Substitutions in a nanobody against a betaproteobacterial DUF192 domain-containing protein

The nanobody covers a surface of the target made up of a short helical region and neighbouring loops, where aromatic and aliphatic side chains lie among polar ones. All structures described here, and every gain, loss or neutral effect, are computational estimates rather than measurements.

Target sequence: MTSKANTIIHDSTGQALVTKLRHADSYFTRLRGLIGSPPLALQEGILISPCKQVHTHFMKYSIDVVFLDKHLTVINKIEAMPPWRVSSYVAVARYVLELPAYTAQDLEPADQLRLETR

Starting nanobody: EVQLVESGGGLVQPGGSLRLSCAASDYTFSTYAMGWYRQAPGKGREFVAAIRISGSTYYADSVKGRFTISRDNSKNTVYLQMNSLRAEDTAVYYCAALTEGSTSLDYWGQGTQVTVSS

A model of the two together, with the target as the first chain:
């Protein structure tokens, strides 16, 4: 399915954080997440929905994890989350955006993101 | 949607044993990796053990040699055999269903209390 948004924009800067977005929003698309897949390349990201908590069991590399509310507002982030960890449960989160490690450095709580199709 | 119900918790003396069960409501149980986590008062939720669809098992260092995770797909149930229990094993134990390609932890049980006390 190529009709879903493929780009995530950081509103305050207008810059694209992700230009090759994958959506993990059903049972089968969740099966094709990061575990057992090649590492994310630069400009790639996975948007998991619904999601309030993540784990990195079975992973072999670190990732950046961004918790987002239903409006795609940044709640918090975990930079370079190592394998074999569990995040806190983030009750207000609706989405988690997963990125290559060290790509979310400029995101801060309350930052607004938006989805686009390009 | 997966509903998970833990059972088998209770009060036990140090050195004793308990067997926890987690029954899943979803007939697709065999397509999930399953995990056990625990949360002691004042602490975050920590990893205890996991079992993959393949049957491969993983344990936190603190429980290796004492705890055994197993699964019975015909009963949609995952077990945690806990032997040689110590006071530091006191916690609420949670079962989780893990989609093997995904980092999402969206399916949790309500938890079962394990108390190790004289």

Residues are numbered sequentially along each chain, not by an antibody scheme. Initially, the binder's CDR3 runs along target Q53, V54 and H55 and reaches R30, while its CDR2 and framework meet target H57, F58, W84 and V86. Substitutions are always in the binder, and each variant is compared with its parent, the best design up to that point.

(1) T31V/D106A alters CDR1 T31, which grazes target Y27, and CDR3 D106, which forms a salt bridge with target R30. The pair is predicted to be tolerated, without benefit, and is not retained. V31 brushes target Y27 and L31, A106 makes no steady contact, and binder S104 loses its hydrogen bond to R30. New contacts from binder Y32 and T99 may compensate.

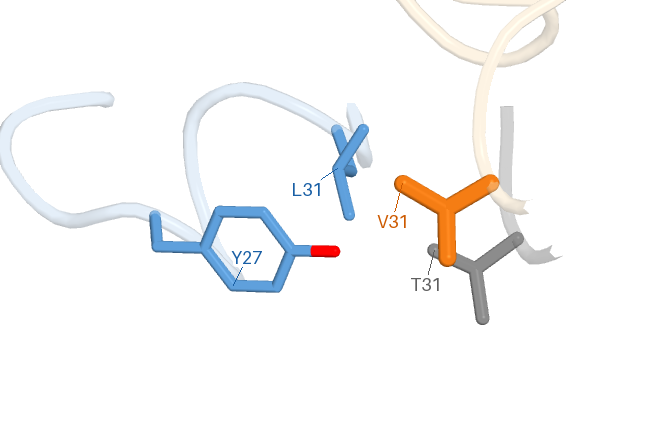
T31V near target Y27 and L31, with the old side chain gray, the new one orange and target residues blue. These views use one predicted model apiece and draw its polar contacts as dashes; the text follows the consensus of the predictions, so the two can differ.

(2) T103I replaces a CDR3 threonine that packs against target I35, H55 and E98, hydrogen-bonds to E98 and pairs with the H55 backbone. Computed binding goes down, and the parent stands. No reliable pose emerges; isoleucine lacks the hydroxyl and may be too bulky here.

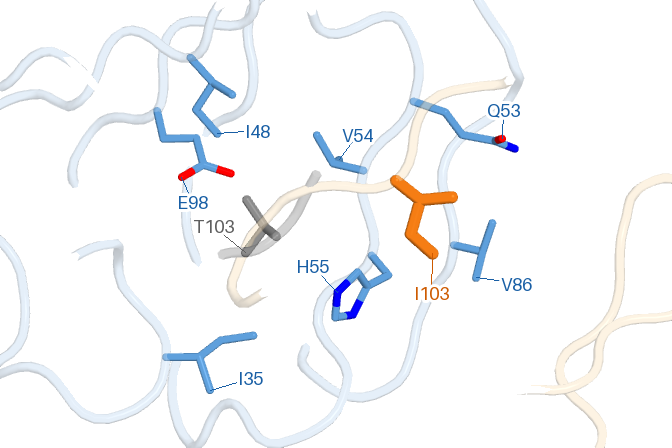
T103I overlaid on the parent's pose, near target I35, H55 and E98.

(3) Y58G/L105H changes CDR2 Y58, which lies against target F58 and W84, and CDR3 L105, which contacts target Q53, V54 and H55. The variant scores below the parent and is dropped. Its placement is uncertain, and either removing the aromatic ring or putting a polar one at 105 could be responsible.

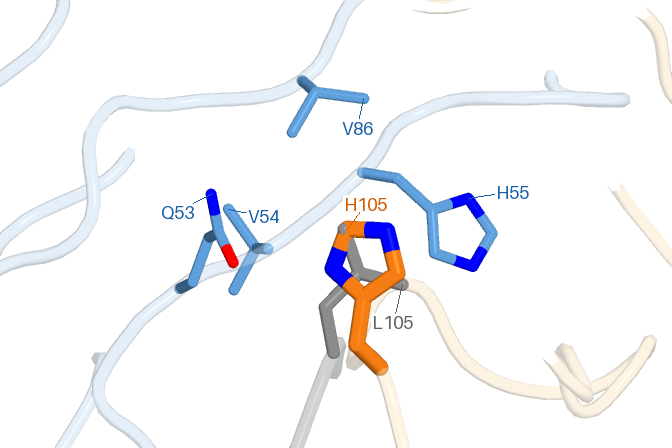
L105H beside target Q53, V54, H55 and V86.

(4) Y58S/T103I again alters the binder tyrosine on target F58 and W84, along with the threonine on target I35, H55 and E98. The result is a predicted loss, with no dependable pose, and neither substitution is kept. Because T103I is unfavorable alone, this says little about serine at 58.

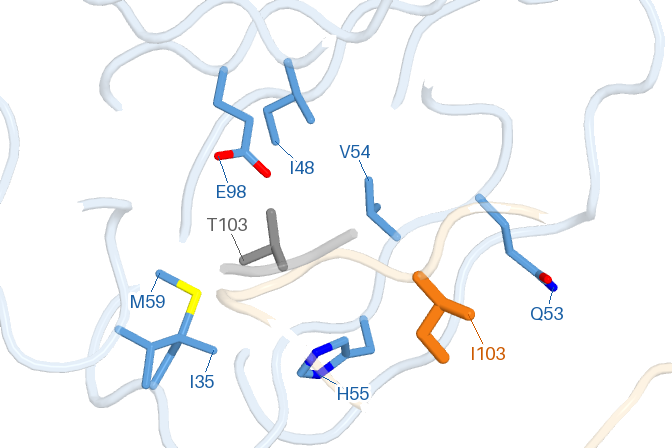
T103I overlaid on the parent's pose, near target I48, H55, M59 and E98.

(5) T103G/L105I replaces the threonine bonded to target E98 and the leucine lying along target Q53, V54 and H55. Predicted affinity rises, and this variant becomes the parent. Both positions keep their backbone hydrogen bonds, G103 to target H55 and I105 to Q53, and I105 additionally reaches target V86. Binder E100 now meets target F58, while G101 gives up two backbone bonds. Glycine may let the loop settle differently, although neither substitution is tested alone.

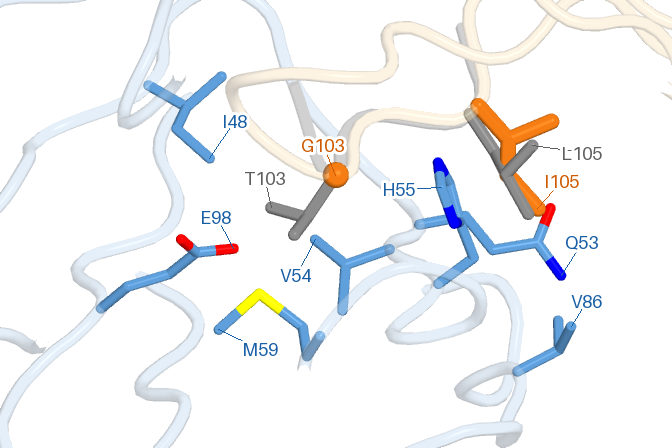
T103G and L105I with target Q53, V54, H55, V86 and E98.

(6) S104N enlarges a CDR3 serine that hydrogen-bonds to target R30. Computed binding goes down sharply, so serine stays. The complex cannot be modelled with confidence; the larger amide may not fit the loop as it sits in this parent.

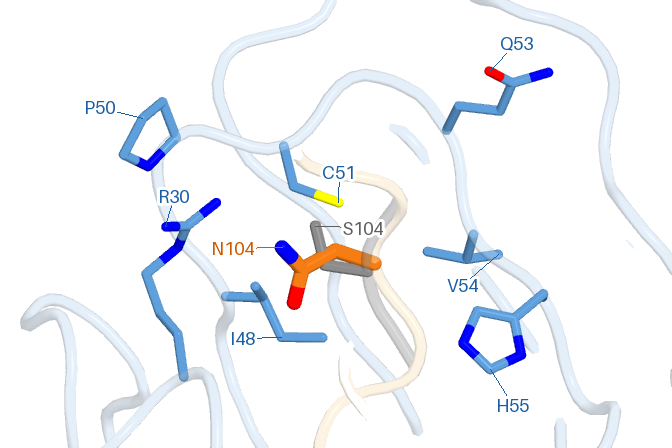
S104N among target R30, I48, P50 and C51.

(7) T99D puts an acid in CDR3 where threonine packs against target R30 and L31 and makes a backbone hydrogen bond to H55. It is predicted to be advantageous and is carried forward. D99 preserves that bond and forms a salt bridge with R30. Charge pairing plausibly outweighs the hydrogen bonds lost at binder T31, G101 and S102.

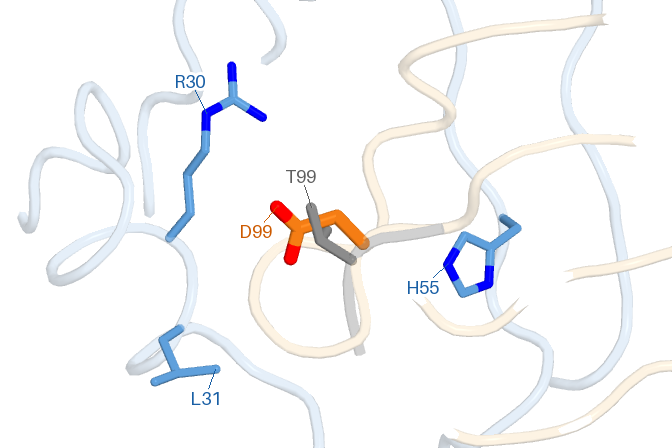
T99D with target R30, L31 and H55.

(8) G101Y adds a ring to a CDR3 position that touches the target through a backbone hydrogen bond with L34. A predicted gain follows, giving a new parent. Y101 packs against target A24, T29, G33 and S37, probably covering surface that glycine leaves bare. Binder T31 gains a hydrogen bond to target R30, whereas D99 loses its salt bridge, which thus appears dispensable here.

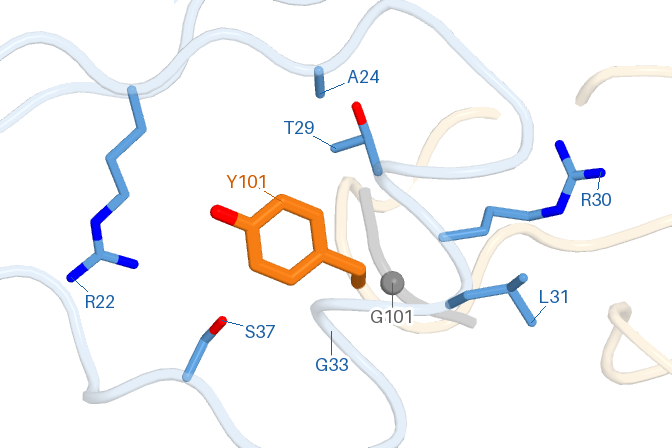
G101Y with target A24, T29, G33 and S37.

(9) D99E/Y101F lengthens the acid resting on target R30 and removes the hydroxyl from the ring on target A24, T29, G33 and S37. Predicted affinity falls, and the parent is retained. E99 restores the salt bridge, while F101 exchanges target A24 and T29 for R32 and I46. The altered ring position may cost more than the charge pair returns, but the two effects are not separated.

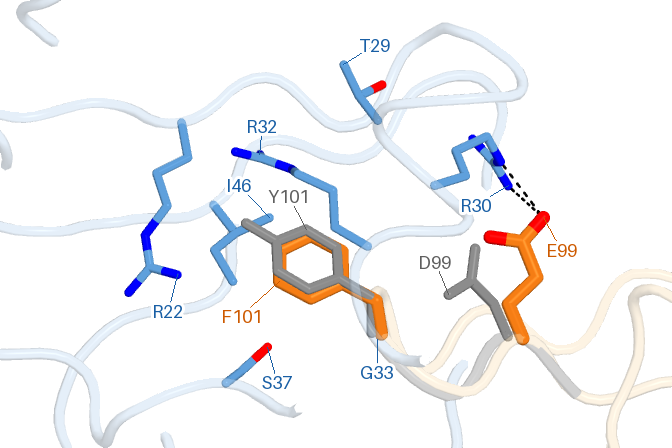
D99E and Y101F near target R30, R32, G33, S37 and I46.

(10) I105P replaces the residue that pairs with the target Q53 backbone and packs on V54, H55 and V86. It is predicted to be severely damaging and is discarded. No credible pose results. Proline has no amide hydrogen and restricts the chain, so it probably disrupts the backbone pairing.

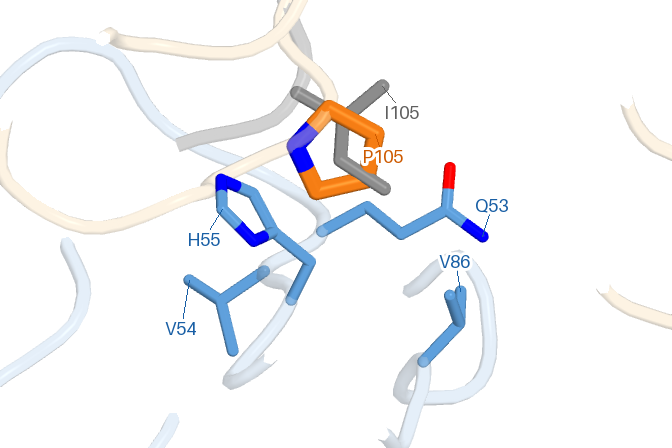
I105P overlaid on the parent's pose, beside target Q53, V54, H55 and V86.

(11) I53V/S104N shortens CDR2 I53, which touches target L34, and revisits S104, now only skimming target I48, P50, C51 and their neighbours. The variant scores above the parent and replaces it. V53 keeps the L34 contact, while N104 packs against I48 and C51 and hydrogen-bonds to the P50 backbone. The contrast with variant 6 suggests that the intervening CDR3 changes accommodate asparagine, although I53V may also contribute.

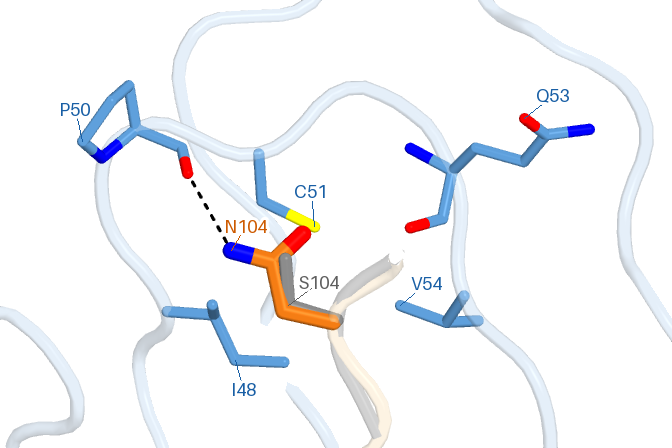
S104N with target I48, P50 and C51.

(12) N104T/I105V shortens the asparagine on target I48, P50 and C51 and the isoleucine that extends to target V86. The predicted loss is large, and both are rejected. T104 retains only C51, V105 no longer reaches V86, and the pose shifts, costing CDR1 contacts with target Y27, R30 and L31. The shorter side chains may fail to hold the loop in place.

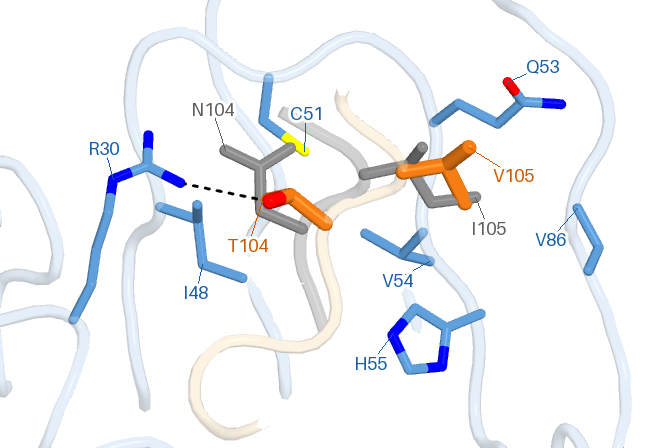
N104T and I105V near target I48, C51, V54 and V86.

(13) I105L returns leucine to the position contacting target Q53, V54, H55 and V86. Computed binding is essentially unchanged, and isoleucine stays. L105 loses H55 but keeps the other contacts and the backbone bond, suggesting that either isomer serves. This also hints that T103G matters more in variant 5, though the background differs.

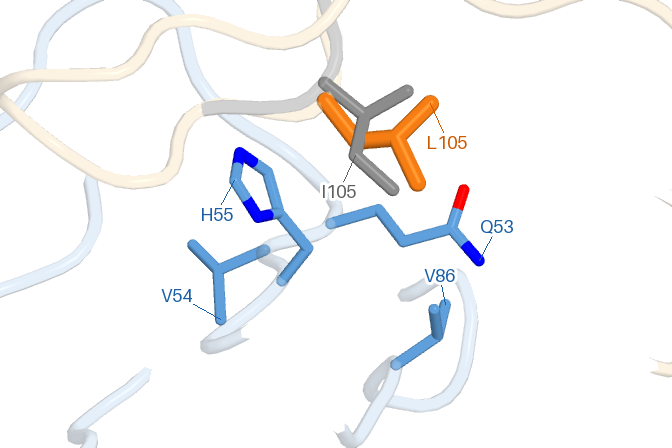
I105L with target Q53, V54, H55 and V86.

(14) Y32S/R52W changes CDR1 Y32, which packs on and hydrogen-bonds to target R30, and CDR2 R52, which lies against target F58. Predicted affinity falls steeply, leaving the parent in place. With no trustworthy pose, the loss of the tyrosine cannot be distinguished from possible crowding by tryptophan.

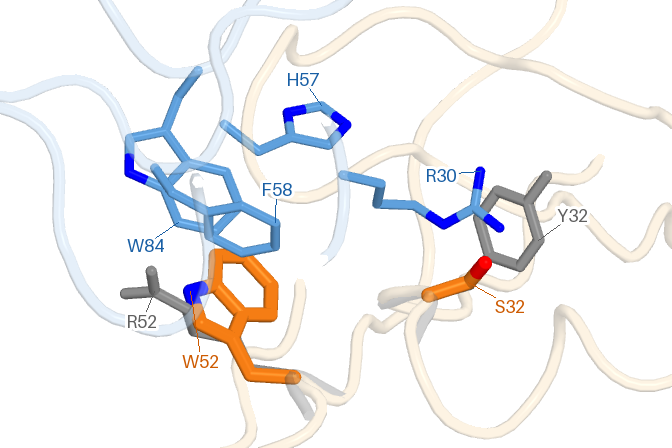
Y32S and R52W overlaid on the parent's pose, near target R30, H57, F58 and W84.

(15) E100T/N104I substitutes the CDR3 glutamate against target F58 and the asparagine against target I48, P50 and C51. The variant scores far below the parent and is set aside. Its pose is unresolved. Isoleucine cannot make the side-chain hydrogen bond available to asparagine, and threonine may fall short of F58; either could matter.

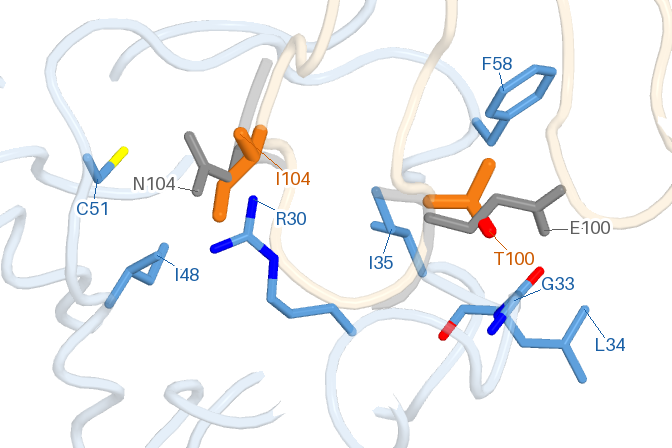
E100T and N104I near target I48, C51 and F58.

(16) Y101I/N104S replaces the ring on target A24, G33 and S37 and the amide at target I48, P50 and C51. The pair is predicted to be strongly damaging and is not adopted. Both new side chains only graze the target, I101 near L34, S37 and I46, and S104 around I48 and C51. Looser packing at both sites is the likely cause.

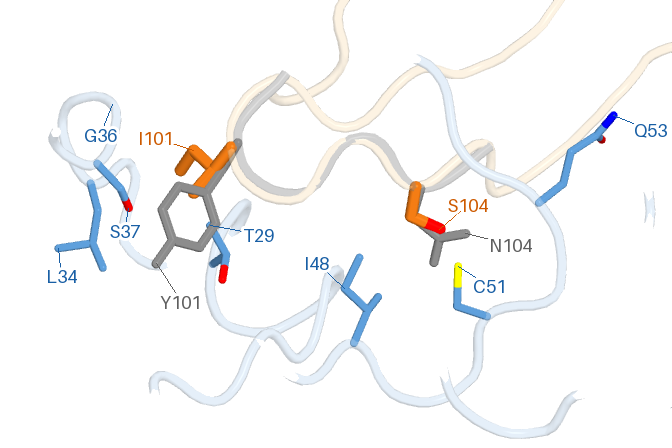
Y101I and N104S near target L34, S37, I48 and C51.

(17) A33M lengthens a CDR1 alanine that touches target F58. Computed binding goes down markedly, and alanine is kept. The model gives no reliable placement. Since binder R52, Y58 and E100 also surround F58, methionine probably lacks room.

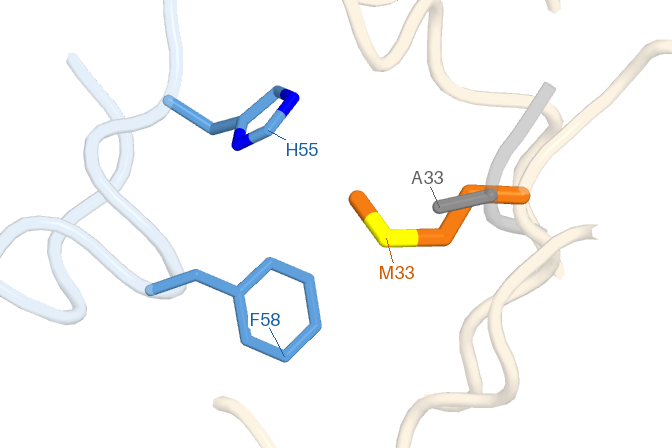
A33M beside target H55 and F58.

The best design overall is variant 11, carrying I53V/T99D/G101Y/T103G/S104N/L105I. It scores far above the starting nanobody, and its interface is predicted with confidence.

Final nanobody: EVQLVESGGGLVQPGGSLRLSCAASDYTFSTYAMGWYRQAPGKGREFVAAIRVSGSTYYADSVKGRFTISRDNSKNTVYLQMNSLRAEDTAVYYCAALDEYSGNIDYWGQGTQVTVSS

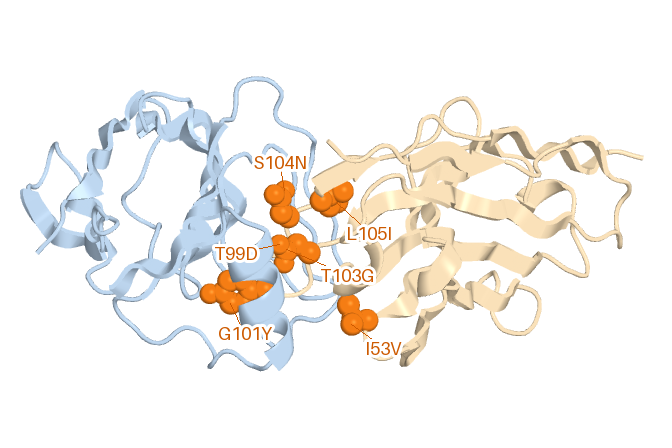
The final complex, with the target pale blue, the binder pale orange and side chains that differ from the start as orange spheres.

Against this target, the predictions favor a CDR3 whose backbone pairs with target H55 and Q53, with glycine at binder position 103 and isoleucine or leucine at 105, reaching target V86. They favor tyrosine at 101 over target A24, G33 and S37, and aspartate at 99 beside target R30, which binder T28, T31, Y32 and D106 also engage. Asparagine at 104 suits target I48, P50 and C51, but only in the later background. Around target F58 and W84, the favored arrangement keeps a small binder A33 alongside R52, Y58 and E100, although evidence for those three comes only from paired substitutions. The predictions argue against added bulk at 33, isoleucine at 103, proline at 105, and shrinking 104 together with 101 or 105.